The target was the UPF0301 protein HRM2_24640 from Desulforapulum autotrophicum.

Target sequence: MSPKSSGILKGHFLMAIPGLPDPNFAQTVTCICEHNKTGALGFIINRIHPLLTGQELFEDLKITCNQAIDKIAIHLGGPVQPSGVFVLHGPPFDWHGCLKINDWLGLSNTRDILEAVARQEGPENFIVLLGCAGWGPLQLDNEINDNAWLTIPVSQEILFKTDVKLKWEMTMMQMGIVSDNHSDNSGKA

Starting binder sequence: NIPFGAMTNKEYGDLLIRVAKKEYIIMKAEGRLDDFRIYHRQFYALTPLQANKKELMDWYKTLN

Predicted complex (target, then binder):
């Protein structure tokens, strides 16, 4: 039962199998941005920071913020590097150190994109995150082989245009798992 | 070619403490200190450094 293209889940969403006992990942959708022999890097895309918005974050970073950006939600991307600021975004991709994930998605963490976003001069589609999720060498590969995760290619609509409270359910629906589920208590796979 | 580094854990903890103090003033003026108790627990849980957690707890104890 080998996963496709061993070790290449870059540009995929991960979702924990329903009913597994790890509460840190229950009902989360995680976007994998890098997956190679040294490990994997991902971001939870459906958790919002309960305490901070753009105003607080950009002010502390000493970045002038347009008033339209003051209230943007900040996502909680994961427990690793909890103070690390990241942007998942659409075009353009010419920011310093931008990791291009696919034709429509990049990951950046440099001042140039943060200043552009704060001034409403950045990518049209973006989310700002604090922290990330990390996997060591072969860790994600083994977890996939142990059937701990459902995977699907990333979706621009889910990432950028879907309410955070709906992202998990909409990702499950895109997998087509809902069509096979007839139990009232298991609208998820 | 100079990366914009992430905030340090200390800087992030200091930010959370500043936000906690600001929200306390707002919620006190609004008569919502029961709500602030929930927020303080979230600030504490999200704060990465023990020194910042201690500072947040020590400050909270001064509020009665």
């Amino acid at each position: 039962m080998s996963p496709k293209s061993s070790g290449i889940l870059k540009g995929h969403f991960l979702m924990a199998i329903p009913g597994l006992p790890d509460p840190n990942f229950a009902q989360t959708v995680t976007c994998i941005c890098e997956h190679n022999k040294t490990g994997a890097l991902g971001f939870i895309i459906n958790r919002i920071h309960p305490l901070l918005t753009g105003q607080e974050l950009f002010e502390d970073l000493k970045i002038t913020c347009n008033q339209a950006i003051d209230k943007i939600a900040i996502h909680l991307g994961g427990p690793v590097q909890p103070s690390g600021v990241f942007v998942l975004h659409g075009p353009p991709f010419d920011w310093h150190g931008c990791l291009k994930i696919n034709d429509w998605l990049g990951l950046s963490n440099t001042r140039d994109i943060l200043e552009a976003v704060a001034r409403q001069e950045g990518p049209e589609n973006f989310i700002v995150l604090l922290g990330c999720a990390g996997w060591g060498p072969l860790q994600l590969d083994n977890e996939i082989n142990d059937n701990a995760w459902l995977t699907i290619p990333v979706s621009q609509e889910i990432l950028f245009k879907t309410d955070v409270k709906l992202k998990w359910e909409m990702t499950m629906m895109q997998m087509g798992i809902v069509s096979d589920n007839h139990s009232d208590n298991s609208g998820k796979a | 070619n100079i990366p914009f580094g992430a905030m340090t854990n200390k800087e992030y903890g200091d930010l959370l403490i500043r936000v906690a103090k600001k929200e306390y003033i707002i919620m006190k003026a609004e008569g919502r200190l029961d709500d602030f108790r929930i927020y303080h627990r979230q600030f504490y849980a999200l704060t990465p450094l023990q020194a910042n957690k201690k500072e947040l707890m020590d400050w909270y104890k001064t509020l009665n």

The structures and binding effects described here, however reasonable they may seem, were all computed and not measured.

The first mutant combined Ala6Ser, in the binder's N-terminal loop, with Phe43Val, in its second helix. Predicted binding was stronger than for the starting design. Ala6 had only grazed target Ser83, Gly84 and Val85, and the serine made similarly light contact with target Leu61, Val85 and Leu114. Val43 rested against target Leu51, as the larger phenylalanine had. In the binder's first helix, Tyr12 gained contact with target Leu52, and Leu16 with target Leu51. A smaller residue at position 43 may have let the helices settle closer to these leucines, but the effects of the two mutations could not be separated. Both were carried forward in what became the current lead.

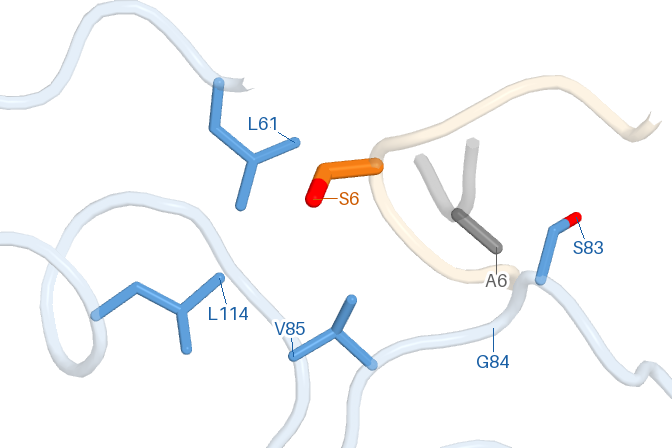
Ala6Ser is shown near target Leu61, Ser83, Gly84, Val85 and Leu114, with the old side chain in gray, the new one in orange and target residues in blue. Only one of the repeated predictions is pictured each time, with dashes for its possible hydrogen bonds; the discussion ignores those that don't recur across predictions.

With Phe4Glu, in the N-terminal loop, predicted affinity increased. Phe4 had lain against target Leu61, Thr110, Arg111 and Leu114 in the starting design but against target Gln81 in the current lead, which suggested that the ring had no settled site. The glutamate made only marginal contact with target Arg111, while binder Ser6 gained a hydrogen bond to the backbone of target Val85. An acidic residue may have suited the neighborhood of the arginine, but no salt bridge formed, and the gain could equally have come from a repositioning of the loop. This mutant became the current lead.

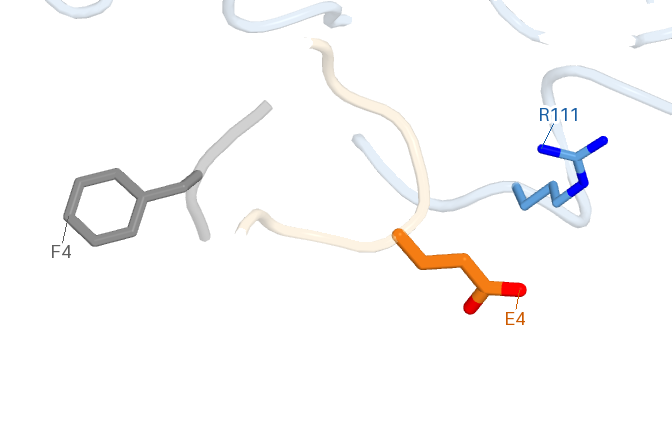
Phe4Glu is shown beside target Arg111, with the old binder laid onto the new pose.

Gly5Tyr, at the next position along the loop, was disfavored by the calculation. The glycine had lightly brushed target Leu61, Val85, Asn109, Thr110, Arg111 and Leu114. The tyrosine pressed more closely against target Leu61, Ile63, Arg111 and Leu114, but the hydrogen bond from binder Ser6 to target Val85 was lost. Fitting a bulky, rigid ring here may have cost the loop more than the added packing returned. Gly5 was retained.

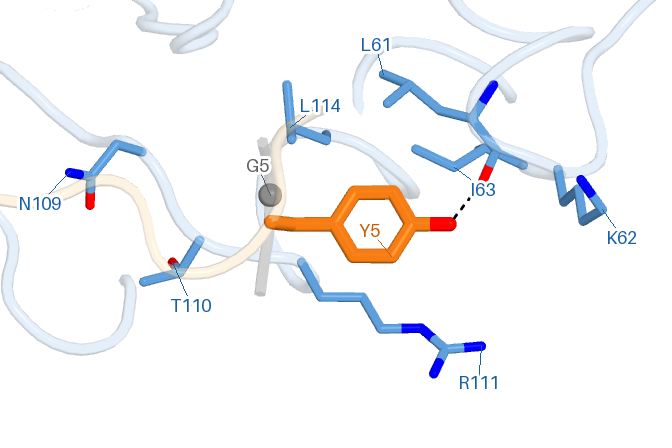
Gly5Tyr is shown among target Leu61, Lys62, Ile63, Asn109, Thr110, Arg111 and Leu114.

The next mutant carried Tyr39Leu, in the second helix, and computed binding went up by a large margin. Both the old and the new side chain lay against target Pro50 and Leu51. Elsewhere, binder Asn9 gained a backbone hydrogen bond to target Ser83, and binder Glu23 came to rest on target Leu51. Since position 39 kept the same partners, the likely difference was one of fit: a compact aliphatic side chain may have matched this nonpolar stretch of target loop better than a long ring with a polar tip, allowing the first helix to seat more closely as well. Leu39 joined Glu4, Ser6 and Val43 in the current lead.

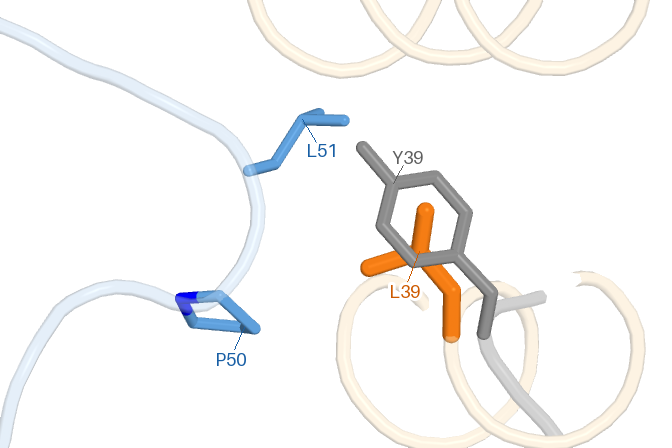
Tyr39Leu is shown with target Pro50 and Leu51.

When Tyr12Phe in the first helix was paired with Leu46Tyr in the second, predicted binding was much weaker. Phe12 preserved the ring's contacts with target Leu52, Pro82, Ser83 and Leu130 but, lacking a hydroxyl, could not form the hydrogen bond to target His49. Tyr46 kept the leucine's contacts with target Pro50 and Leu76 and lost the one with His49. The backbone hydrogen bonds that tied binder Met7 to the main chain of target Ser83, and binder Asn9 to the same serine, also disappeared. Each mutation thus removed an interaction with the same histidine, and this mutant alone could not apportion the damage. Neither was kept.

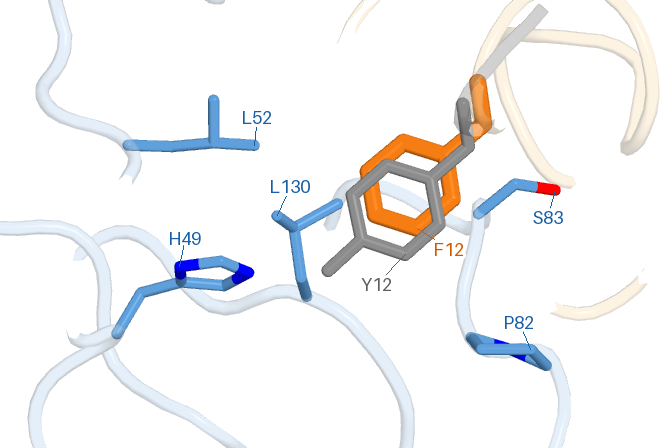
Tyr12Phe is shown with target His49, Leu52, Pro82, Ser83 and Leu130.

Pro3Ile, near the binder's N-terminus, left predicted affinity essentially unchanged. The proline had leaned on target Arg111 and shared a main-chain hydrogen bond with it, whereas the isoleucine merely skimmed target Asn109. That these contacts could be lost at no apparent cost suggested that this end of the loop contributed little. The current lead stayed as it was.

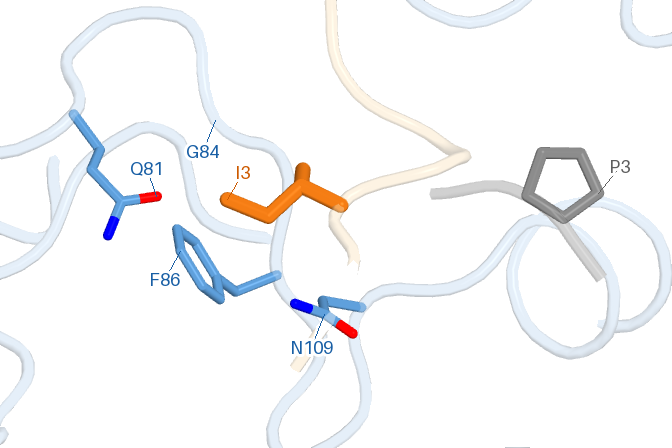
Pro3Ile is shown with target Gln81, Gly84, Phe86 and Asn109, with the old binder superimposed on the new pose.

The loop mutation Gly5Gln was neither favored nor disfavored by the calculation. In the current lead, Gly5 formed a main-chain hydrogen bond with target Asn109, while the glutamine had only a glancing contact with target Arg111. Binder Ser6 lost its hydrogen bond to target Val85, and binder Met7 and Asn9 lost backbone hydrogen bonds to target Ser83. The contacts did not explain why these losses were tolerated. The result did imply that glycine was not essential here, and that the penalty for Gly5Tyr owed more to the ring than to the Ser6 bond, which both mutants lacked. The glutamine was not adopted.

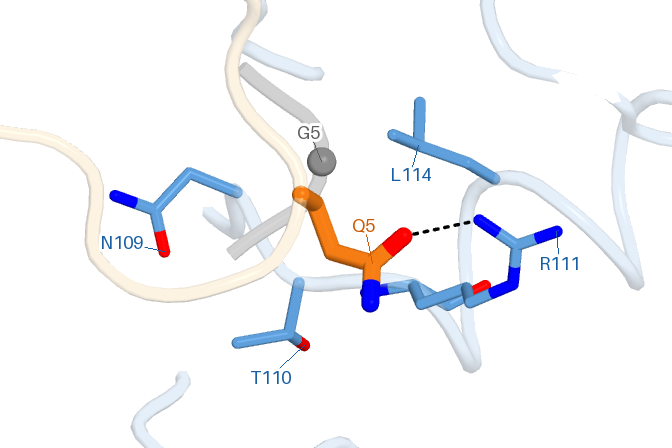
Gly5Gln is shown near target Asn109, Thr110, Arg111 and Leu114.

Ile2Arg and Glu4Phe were introduced together in the N-terminal loop, and computed binding held about level. Ile2 had contacted target His96 and Asp112; the arginine kept only His96 and formed no salt bridge with the aspartate. The restored Phe4 settled against target Asn109, replacing the glutamate's faint contacts with target Asn109, Thr110 and Arg111. Reversing Phe4Glu therefore carried no evident penalty in this setting, either because Arg2 compensated or because position 4 mattered less once Leu39 was present. The current lead kept Ile2 and Glu4.

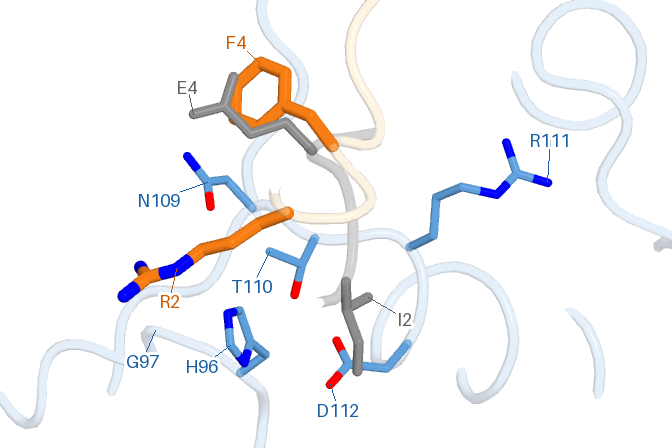
Ile2Arg and Glu4Phe are shown with target His96, Gly97, Asn109, Thr110, Arg111 and Asp112.

Asn9Asp, early in the first helix, made no appreciable difference to predicted binding. The aspartate reproduced the asparagine's hydrogen bonds to target Ser83, through both backbone and side chain. The two residues are nearly identical in shape and each offers an oxygen as an acceptor, so geometry appeared to matter more than charge at this site. Asn9 remained in place.

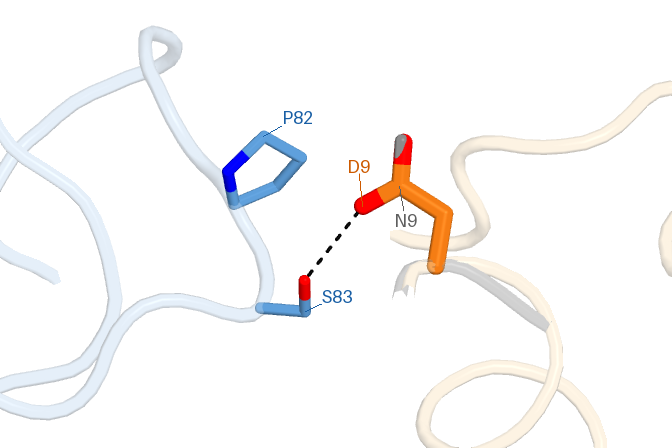
Asn9Asp is shown beside target Pro82 and Ser83.

In the mutant bearing Glu4Leu, predicted affinity stayed about the same. Like the glutamate, the leucine sat at the fringe of target Asn109, Thr110 and Arg111 without engaging them. The even exchange of an acidic side chain for a hydrophobic one argued against an important attraction between this loop position and target Arg111, at least in the current lead. The mutation was not carried forward.

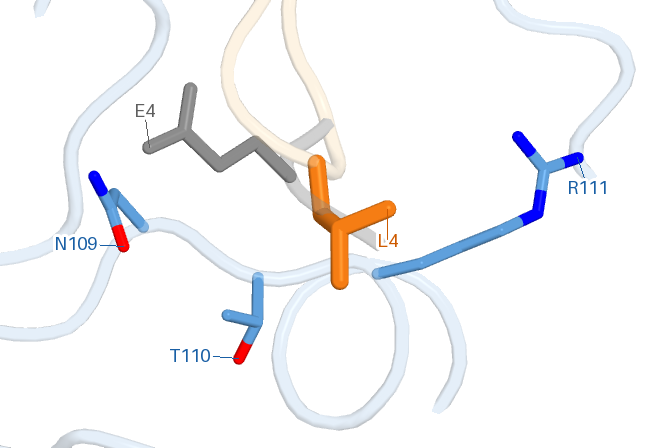
Glu4Leu is shown near target Asn109, Thr110 and Arg111.

Combining Ile2Leu in the loop with Leu16Asp in the first helix made computed binding go down sharply. Leu2 found no stable partner, giving up the isoleucine's contacts with target His96 and Asp112. Leu16 had been seated against target Leu52, but the aspartate only just reached target His49, Leu51 and Leu52. Binder Tyr12 gained packing against target His49, while binder Gly5 lost its main-chain hydrogen bond with target Asn109. A carboxylate is costly to strip of water beside leucines, which made Asp16 a plausible cause, although neither mutation was tested alone. Both were discarded.

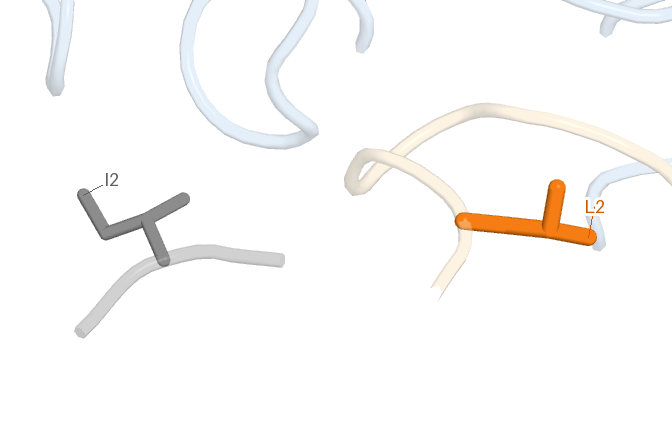
Ile2Leu is shown with the old binder laid onto the new pose and no target residue close enough to be drawn.

For Pro3Trp, in the N-terminal loop, predicted binding was comparable to that of the current lead. The tryptophan lay against target Thr110, in place of the proline's packing and hydrogen bond with target Arg111. Main-chain hydrogen bonds were also lost between binder Gly5 and target Asn109 and between binder Met7 and target Ser83. Together with Pro3Ile, this suggested that the loop could adopt several arrangements of similar value. The proline was retained.

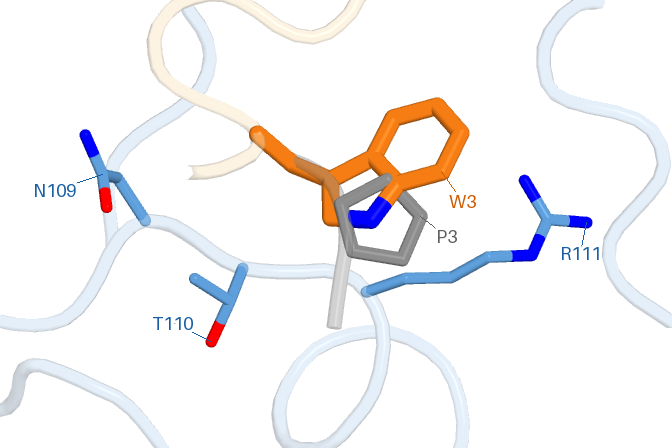
Pro3Trp is shown with target Asn109, Thr110 and Arg111.

Glu23Gln and Gln42Glu together moved a negative charge from the first helix to the second, and the calculation showed no clear preference. Gln23 still rested on target Leu51, and Glu42 on target Pro50. Glutamate and glutamine present the same methylene groups to a nonpolar neighbor, which probably explained the tolerance, though opposing effects could not be excluded. The current lead was unchanged.

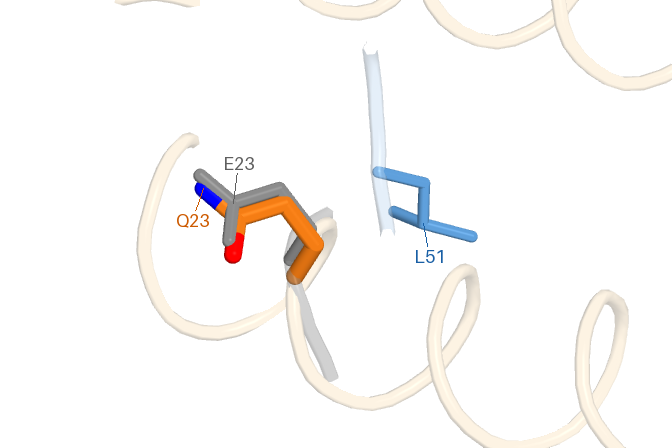
Glu23Gln is shown beside target Leu51.

Another mutant paired Ser6Thr in the loop with Tyr12Trp in the first helix, and predicted affinity decreased greatly. In the current lead, Ser6 was hydrogen bonded to the backbone of target Val85, and Tyr12 to target His49 from a site lined by target Leu52, Pro82, Ser83 and Leu130. The mutant could not be placed reliably on the target, so its contacts were unknown. The indole may have been too large for the tyrosine's site, or the branched threonine may have disturbed the loop, but both explanations remained conjecture. Neither mutation was adopted.

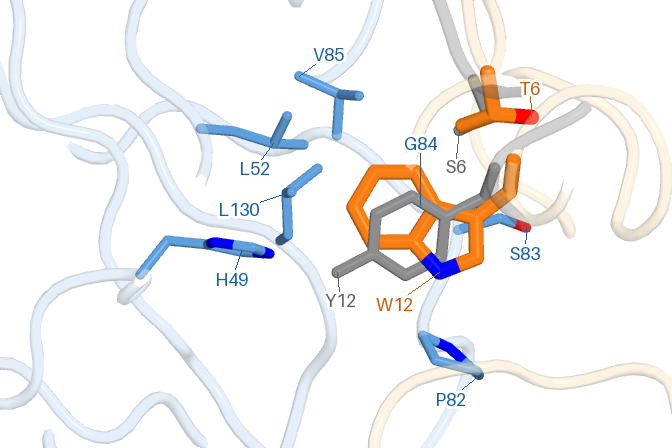
Tyr12Trp and Ser6Thr are shown with target His49, Leu52, Pro82, Ser83, Gly84, Val85 and Leu130.

Tyr12Phe on its own was strongly disfavored by the calculation. The ring again stayed against target Leu52, Pro82, Ser83 and Leu130, and the hydrogen bond to target His49 was again absent. Binder Ser6 also lost its hydrogen bond to target Val85, binder Met7 its contact with target Leu57, and binder Asn9 its backbone hydrogen bond to target Ser83. Removing the hydroxyl was therefore enough for a large predicted loss without Leu46Tyr, whose own effect remained unknown. The bond to His49 probably both contributed directly and helped hold the neighboring binder residues in register. Tyr12 was kept.

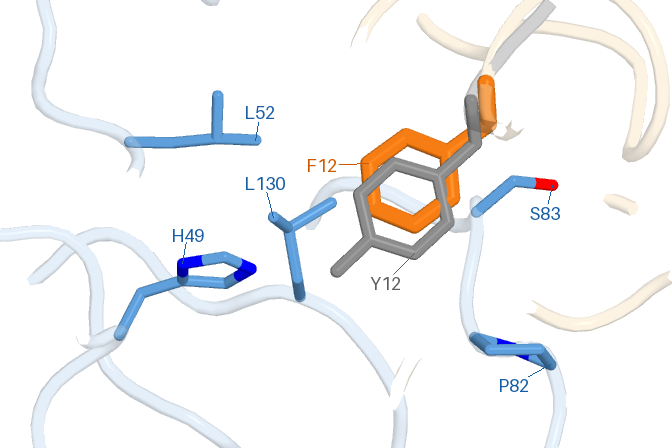
Tyr12Phe is shown among target His49, Leu52, Pro82, Ser83 and Leu130.

The highest-ranked design of the series carried Phe4Glu, Ala6Ser, Tyr39Leu and Phe43Val. Its predicted binding was far stronger than that of the starting design, and its interface was modelled with confidence.

Final binder sequence: NIPEGSMTNKEYGDLLIRVAKKEYIIMKAEGRLDDFRILHRQVYALTPLQANKKELMDWYKTLN

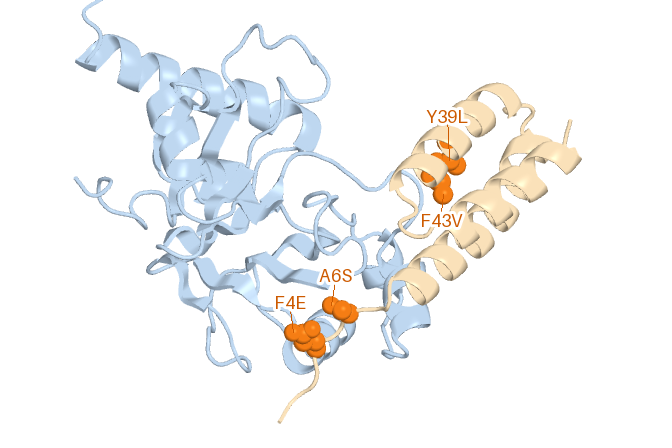
The whole final complex is shown with the target in pale blue, the binder in pale orange and the side chains that differ from the start as orange spheres.

Taken together, the predictions favored a binder that covered the target loop from His49 to Leu52 with nonpolar side chains while hydrogen bonding to target His49 and Ser83. The clearest requirement was tyrosine at binder position 12, which supplied both a ring for packing and a hydroxyl for the histidine. Around it, the favored surface was aliphatic. Leucine was much preferred to tyrosine at position 39, against target Pro50 and Leu51, while Leu16, Val43 and Leu46 were supported only by paired mutations. Binder Met7, Leu15, Val19 and Pro48 added packing, and Arg18 formed a salt bridge with target Asp60, but these positions were never varied.

At the edges of the interface the predictions were more permissive. Binder position 9 accepted asparagine or aspartate opposite target Ser83, and positions 23 and 42 tolerated a joint exchange of glutamate and glutamine. The favored loop had a serine at position 6 that reached the backbone of target Val85, whereas positions 2 to 5 accepted varied side chains once Leu39 was present. The changes to avoid, by these calculations, were removal of the Tyr12 hydroxyl and a tyrosine at position 5, along with, less certainly, a larger ring at position 12 or a negative charge at position 16 facing the target's leucines.